Nanobody design against the repressor SmtB

The surface covered by the binder was a patch of β-strands and adjoining loops, edged by helices, on SmtB, a helix-turn-helix transcriptional repressor from Neisseriaceae. The binder was a 122-residue nanobody. All structures and binding outcomes here came from computation, and none was measured.

Target sequence: MLKTAPILQPTPTLNETAQLFKALSNPQRLAILLDLNDDVRSLKELAESTGQPPTQLATHLEKLRQMGIVDHTRFMRILQYRIISPTVLSVLKTLQPENKIVA

Starting nanobody: QVQLQESGGGSVQPGGSLTLSCAASGYTSSIVLMGWFRQAPGKENEGVAAIKIRSGSTTYADSVKGRFTISRDNAKDTVYLRMNSLKPEDTAIYYCASVVPYRGTGSGFDYWGQGTQVTVSS

The predicted pose of the binder on its target:
């Protein structure tokens, strides 16, 4: 089966951009997003890495999903979360320090 | 813009072994998860094994644990499914699939191979 992904990404509106920054301004959601920038993760893995209670994580993940920032893929009854917003991925890259710079 | 190509399928007797390969090309640096699915005749598509590309963490269906091993090479462009102790119920078309981070419209795997037939029969 041959699949072609779109090569053009829609430019976000001003309102969509404001919503993305609002999502990033919450420190608990920002921690989740930084973790997901590194890998796809289950709820259990996010709880282990962020230290946040699973019920609170589930609430944040659902808000992020409804905003179109994250999504999940089910594999054998376990949801694997990922960032799907190219804008959020770009912002997170800018916010992270340069990798492996020694002195 | 990821393309996946499976290889290594074939016919084998019960108890035999096969190794499937899935070569990825295109924007492979964006892949975060690769996995194998299978579909037997008249059955639903089911997940078999998956590997997270960055961490190497693996997940297996209960029906294949201890018999199948998913792995990747150091370049992370190819994923393997080593299948041991094959049984007739393992007969299926095996599909490689991958997940990328991008704005998606669904919750499934994003890119799929064409499939490779595995037949286990006496």
């Amino acid at each position: 089966m041959l699949k072609t992904a779109p090569i053009l990404q829609p430019t976000p509106t001003l309102n969509e951009t404001a919503q993305l920054f609002k999502a990033l301004s919450n420190p608990q959601r920002l921690a989740i997003l930084l973790d997901l920038n590194d890998d796809v993760r289950s709820l259990k893995e996010l709880a282990e890495s962020t230290g946040q209670p699973p019920t609170q994580l589930a609430t944040h993940l659902e808000k992020l999903r409804q905003m179109g920032i994250v999504d999940h893929t089910r594999f054998m009854r376990i949801l694997q979360y990922r960032i799907i917003s190219p804008t959020v991925l770009s912002v997170l890259k800018t916010l992270q320090p340069e990798n492996k710079i020694v002195a | 813009q990821v393309q996946l190509q499976e290889s290594g399928g074939g016919s084998v007797q019960p108890g035999g072994s096969l190794t499937l390969s899935c070569a990825a090309s295109g924007y492979t640096s964006s892949i975060v998860l690769m996995g194998w699915f299978r579909q037997a005749p008249g059955k639903e598509n089911e997940g078999v094994a998956a590997i997270k590309i960055r961490s190497g963490s693996t997940t297996y269906a209960d029906s294949v644990k201890g018999r199948f091993t998913i792995s990747r090479d150091n370049a992370k462009d190819t994923v393997y499914l080593r299948m041991n102790s094959l049984k007739p119920e393992d007969t299926a078309i095996y599909y490689c699939a991958s997940v990328v981070p991008y704005r998606g419209t669904g919750s499934g795997f994003d890119y799929w191979g064409q499939g490779t037939q595995v037949t286990v029969s006496s």

Residues are numbered sequentially along each chain, not by an antibody scheme. At the start, the binder's Phe37 (framework), Ala50 and Thr59 (CDR2) and Phe109 (CDR3) gathered around the target's Phe75. In CDR2, Lys52 formed a salt bridge with the target's Glu45, and Ser55 hydrogen-bonded to the target's Asp39. Each design made its swaps in the incumbent, the best binder so far, and was compared with it.

1. The CDR3 swaps p.Asp110Thr and p.Tyr111Ala left predicted binding unchanged. Neutral threonine gave up the aspartate's salt bridge with the target's Arg82, while position 111 had no steady contact before or after. The salt bridge therefore seemed dispensable, perhaps because exposed charges gain little by trading water for each other. The starting nanobody remained the incumbent.

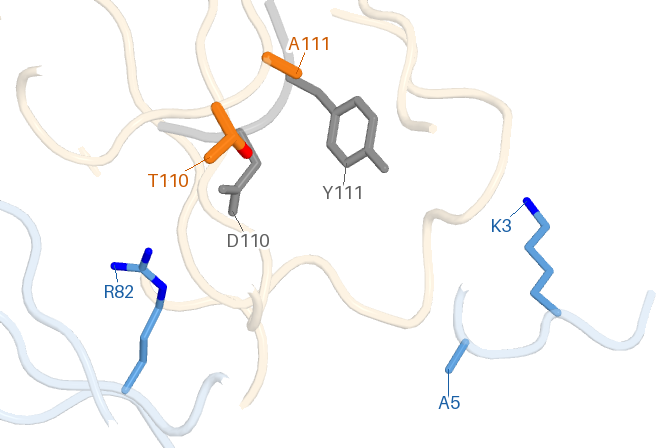
The swaps p.Asp110Thr and p.Tyr111Ala with target Lys3, Ala5 and Arg82; in close-ups, old side chains are gray, new ones orange and target residues blue. Throughout, dashed lines are the polar contacts of just the one model drawn; the text counts only contacts that most of the models share.

2. With p.Pro101Glu and p.Ser107Gly in CDR3, predicted binding was improved. Glu101 rested against the target's Leu89, which proline had only grazed. Gly107 paired backbone to backbone with the target's Arg74, replacing a bond to Thr73, and the binder's Arg103 and Thr105 gained backbone hydrogen bonds to the target's Arg82 and Asp71. Removing a rigid proline and adding a flexible glycine may have let the loop settle along the strands, outweighing lost contacts with the target's Asp38 and Val40. Both swaps were carried forward.

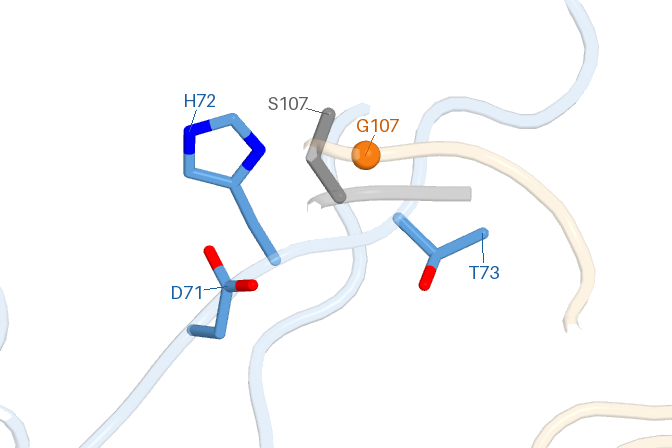
The swap p.Ser107Gly with target Asp71, His72 and Thr73.

3. Pairing p.Arg54Thr in CDR2 with p.Phe109Trp in CDR3 made no difference to predicted binding. Position 54 lost its hydrogen bond to the backbone of the target's Asn37. Tryptophan kept the packing on the target's Thr73 and Phe75 and, having a ring NH, added a bond to the backbone of Arg74. The site evidently had room for a larger aromatic ring, but the incumbent stayed.

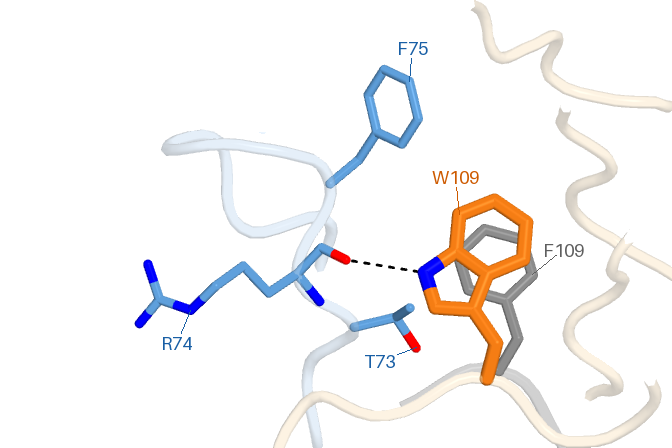
The swap p.Phe109Trp with target Thr73, Arg74 and Phe75.

4. Predicted binding was far weaker after p.Val32Ser in CDR1 and p.Val99Ile and p.Gly108Pro in CDR3. The model could not place this binder with confidence, so there were no new contacts to read. Val99 had sat against the target's Thr73 and Arg82, while Val32 and Gly108 had only brushed the surface. Isoleucine may have crowded that spot, or proline distorted the loop, but the cause was unresolved. The swaps were discarded.

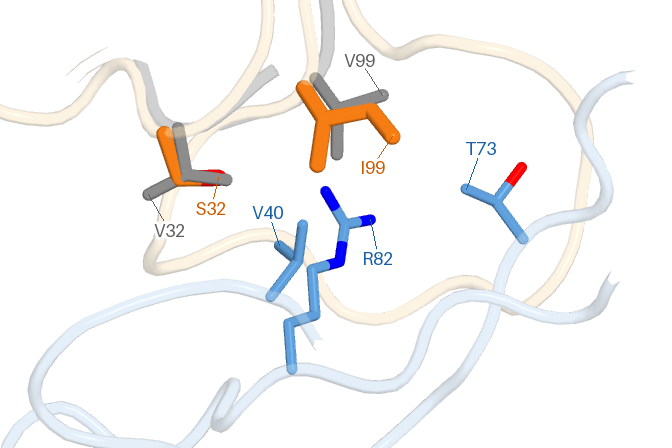
The swaps p.Val99Ile and p.Val32Ser with target Val40, Thr73 and Arg82.

5. The CDR3 swaps p.Glu101Ile, p.Gly104Gln and p.Thr105Tyr reduced predicted binding. The pose shifted: residue 101 moved from the target's Leu89 to Asp39, residue 104 lost its light contact, and the backbone of residue 105 bonded to the target's Arg82 instead of Asp71. The binder's Tyr102 left the target's Pro86, and Ser55 lost its bond to the target's Asp39. Added bulk at 104 and 105 plausibly disturbed a close-fitting loop. None of the swaps was kept.

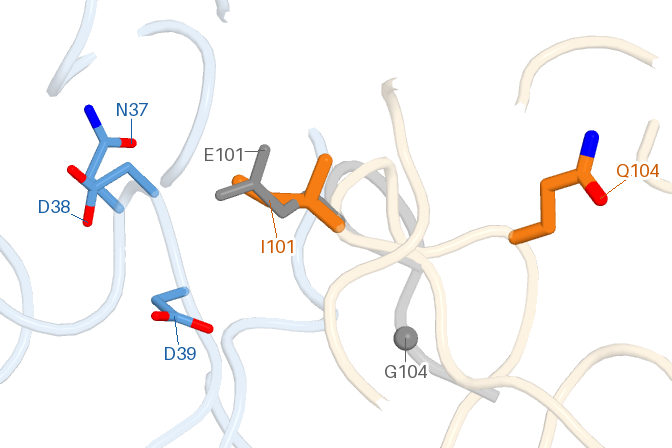
The swaps p.Glu101Ile and p.Gly104Gln with target Asn37, Asp38 and Asp39, the old binder laid onto the new pose.

6. Under p.Val32Ile in CDR1 and p.Gly108Ala in CDR3, predicted binding held level. The longer isoleucine turned glancing contact into packing on the target's Val40 and Arg82, and alanine, like glycine, only skimmed the target's Thr73. Elsewhere, the binder's Arg54 regained a bond to the target's Asp38 backbone, while Thr59 slipped off the target's Met76. The extra packing brought no net gain, and the incumbent stood.

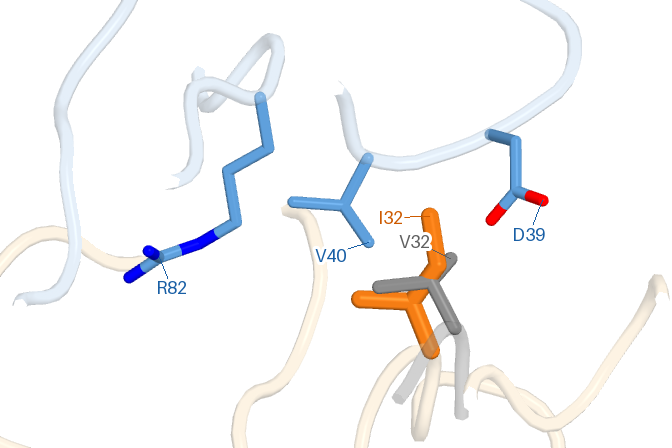
The swap p.Val32Ile with target Asp39, Val40 and Arg82.

7. Combining p.Val32Thr (CDR1), p.Ser57Gly (CDR2) and p.Phe109Leu (CDR3) greatly reduced predicted binding. Contacts at 32 and 57 did not change. Leu109 still met the target's Phe75 but no longer Thr73, and the binder's Thr59 also came away from Phe75. A flat aromatic ring probably spanned this patch better than branched leucine, although the other swaps may have contributed. The design was dropped.

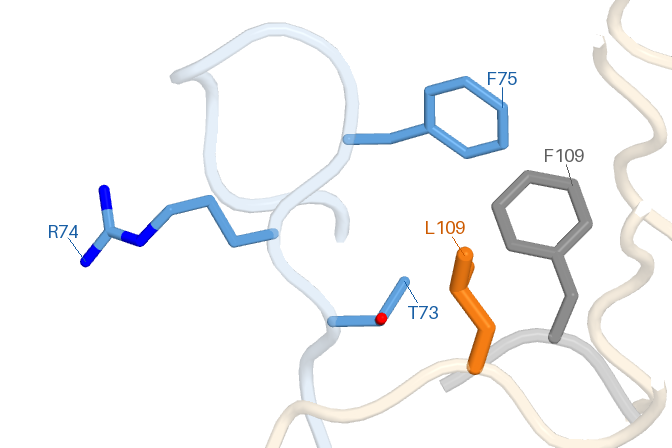
The swap p.Phe109Leu with target Thr73, Arg74 and Phe75.

8. The CDR3 pair p.Phe109Ala and p.Asp110Gly gave weaker predicted binding. The binder adopted a different pose, in which both new residues merely grazed the target's Thr73. The ring's packing on the target's Phe75 and the salt bridge to Arg82 were gone. Since design 1 had tolerated losing that bridge, the missing ring was the likelier cause. Neither swap was retained.

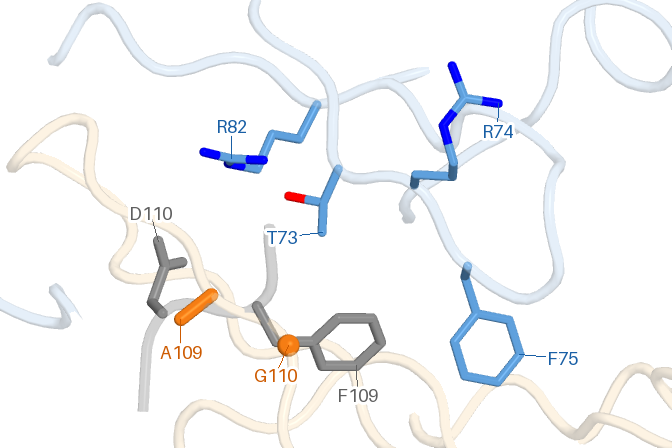
The swaps p.Phe109Ala and p.Asp110Gly with target Thr73, Arg74, Phe75 and Arg82.

9. Predicted binding was unchanged by p.Val99Thr, p.Glu101Leu and p.Thr105Ser, all in CDR3. Threonine, shaped like valine but bearing a hydroxyl, hydrogen-bonded to the target's Thr73 and still lay against Arg82. Ser105 kept the backbone bond to the target's Asp71, whereas Leu101 lost the packing on the target's Leu89. Gains and losses may have cancelled, and the incumbent remained.

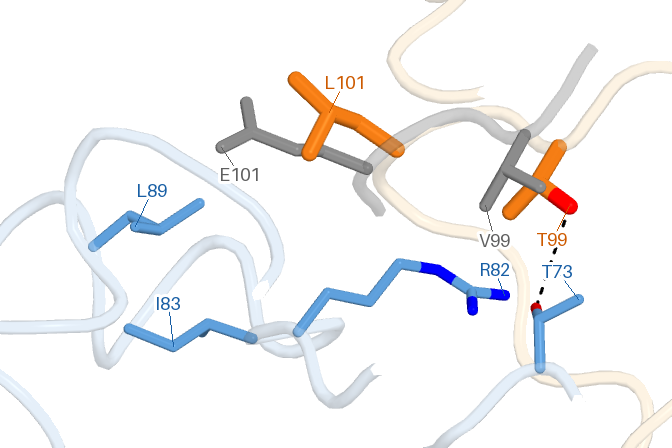
The swaps p.Val99Thr and p.Glu101Leu with target Thr73, Arg82, Ile83 and Leu89.

10. The CDR3 swaps p.Val99Thr and p.Gly108Ser produced stronger predicted binding. Thr99 hydrogen-bonded to the target's Thr73 while preserving valine's packing on both Thr73 and Arg82; Ser108 stayed in light contact with Thr73. As in design 9, the binder's Val32 and Leu33 settled onto the target's Val40 and Gln80. A hydroxyl without extra bulk seemed to suit this polar spot, though serine's share could not be separated. This design became the incumbent.

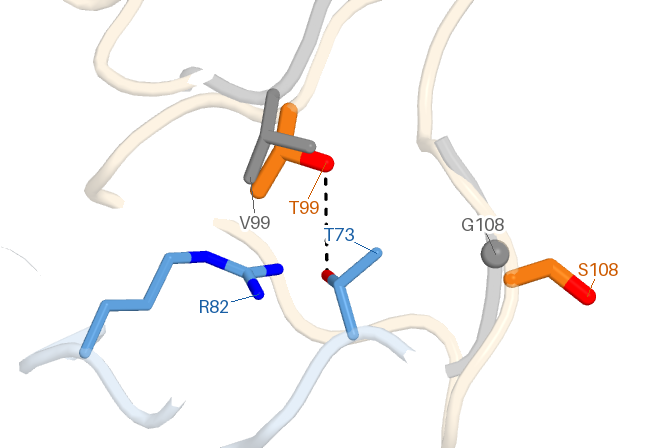
The swaps p.Val99Thr and p.Gly108Ser with target Thr73 and Arg82.

11. With p.Thr99Val, p.Glu101Leu and p.Ser108Gly in CDR3, predicted binding was reduced. Valine could not hydrogen-bond to the target's Thr73, and Leu101 lay on the target's Asp38 instead of Leu89. The Gly108 backbone gained bonds to the target's Thr73 and Arg82, but the binder's Lys52 and Ser55 lost their hold on the target's Asp39. Because this design both undid design 10 and changed position 101, the blame could not be divided. The incumbent was kept.

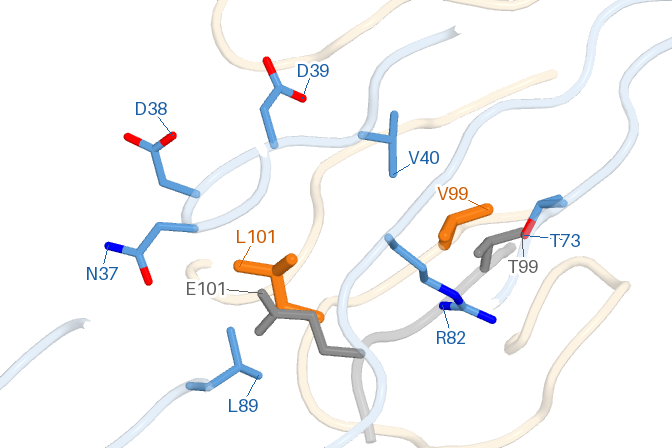
The swaps p.Glu101Leu and p.Thr99Val with target Asn37, Asp38, Asp39, Val40, Thr73, Arg82 and Leu89.

12. After p.Ser55Gln in CDR2 and p.Tyr102Asn in CDR3, predicted binding was weaker. Gln55 leaned on the target's Asp39 without serine's hydrogen bond. Small, polar Asn102 only brushed the target's Pro86 and Leu89, a nonpolar patch that the tyrosine ring had covered. Either loss could have explained the result, and both swaps were rejected.

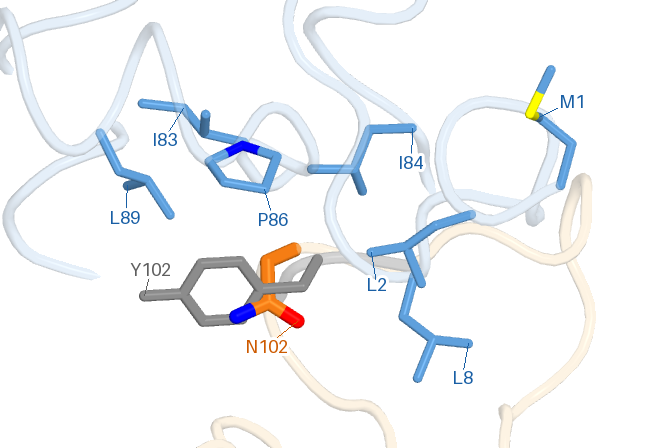
The swap p.Tyr102Asn with target Met1, Leu2, Leu8, Ile83, Ile84, Pro86 and Leu89.

13. Together, p.Tyr27Val in CDR1 and p.Thr105Ser and p.Asp110His in CDR3 improved predicted binding. Position 27 made no steady contact either way, and His110 gave up the salt bridge to the target's Arg82. Ser105 kept its backbone bond to the target's Asp71 and added hydrogen bonds to Thr73, Arg82 and the His72 backbone. The binder's Leu33 and Ser108 also engaged the target's Thr73. Shedding a methyl group may have let the hydroxyl nestle closer, but Ser105 had not made these extra bonds in design 9, so context apparently mattered. All three swaps passed into the incumbent.

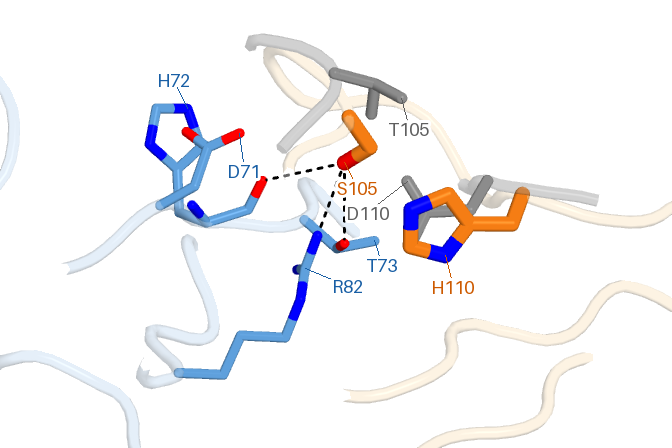
The swaps p.Thr105Ser and p.Asp110His with target Asp71, His72, Thr73 and Arg82.

14. The CDR3 swaps p.Thr99Glu and p.Gly107Arg left predicted binding much weaker. Glu99 kept threonine's contacts and even added a salt bridge to the target's Arg82. However, residue 107 lost its backbone pairing with the target's His72, the binder's Ser105 let go of the target's Arg82, and Leu33 and Ser108 lost the target's Thr73. The longer side chains probably disrupted the loop's fit by more than a charge pair could repay. The incumbent stood.

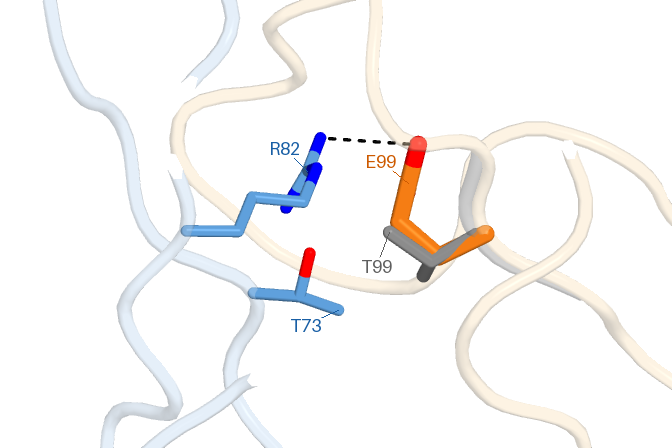
The swap p.Thr99Glu with target Thr73 and Arg82, the old binder laid onto the new pose.

15. For p.Arg103Gln and p.Ser108Lys in CDR3, predicted binding stayed about the same. Residue 103 still bonded to the target's Arg82, and residue 108 to the target's Thr73. Both did so through their own backbones, which likely explained the tolerance for different side chains. The swaps were not adopted.

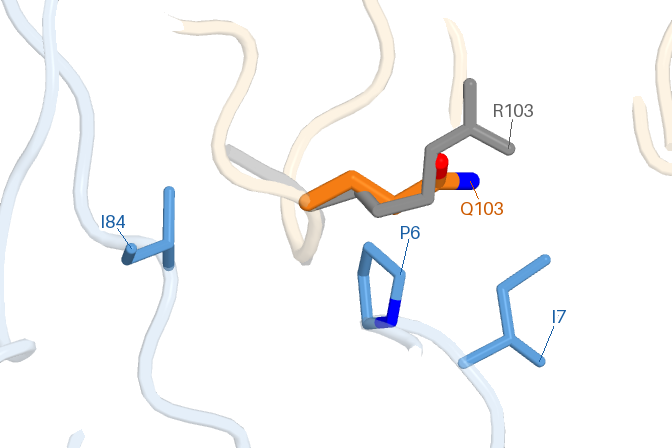
The swap p.Arg103Gln with target Pro6, Ile7 and Ile84.

16. Predicted binding was sharply reduced by p.Thr99Trp and p.Tyr102Met in CDR3. No reliable pose emerged, leaving no new contacts to examine. Tryptophan was plausibly too large for threonine's place against the target's Thr73 and Arg82, and methionine removed the ring that had covered the target's Pro86 and Leu89. These swaps were discarded.

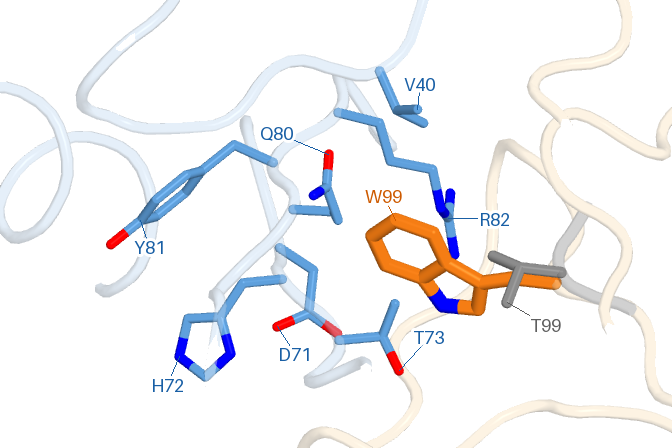
The swap p.Thr99Trp with target Val40, Asp71, His72, Thr73, Gln80, Tyr81 and Arg82.

The best binder overall was design 13, carrying p.Tyr27Val, p.Val99Thr, p.Pro101Glu, p.Thr105Ser, p.Ser107Gly, p.Gly108Ser and p.Asp110His. Its predicted binding was far stronger than that of the starting nanobody, and its modelled interface was moderately confident.

Final nanobody: QVQLQESGGGSVQPGGSLTLSCAASGVTSSIVLMGWFRQAPGKENEGVAAIKIRSGSTTYADSVKGRFTISRDNAKDTVYLRMNSLKPEDTAIYYCASTVEYRGSGGSFHYWGQGTQVTVSS

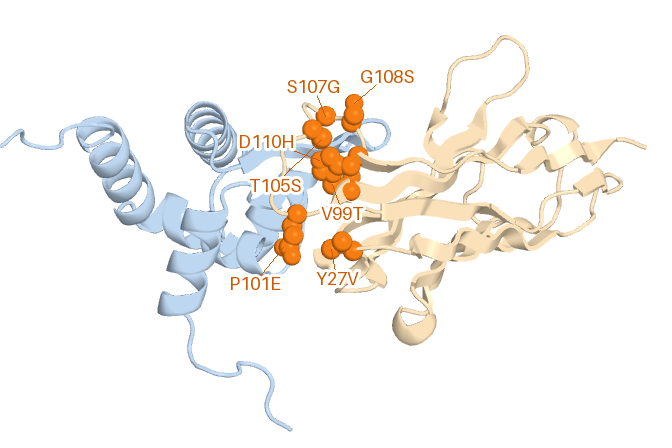
The whole final complex, with the target pale blue, the binder pale orange and the side chains that differ from the start as orange spheres.

What the predictions favored, with the caution that swaps were always tested in groups, was a CDR3 lying close along the target's strands at Asp71 to Arg74 and at Arg82. That meant small hydroxyl side chains at binder positions 99 and 105, and glycine at 107. They also favored an aromatic ring at 109 on the target's Thr73 and Phe75, supported on Phe75 by the binder's Phe37, Ala50 and Thr59, and tyrosine at 102 over the target's Pro86 and Leu89. In CDR2, the best design retained Lys52 opposite the target's Glu45 and Ser55 opposite the target's Asp39. Binder positions 103 and 108, which bonded through their backbones, allowed more choice, and a salt bridge to the target's Arg82 appeared unnecessary. The predictions argued against added bulk at 99, 104, 105 or 107, proline at 108, and losing the ring at 102 or 109.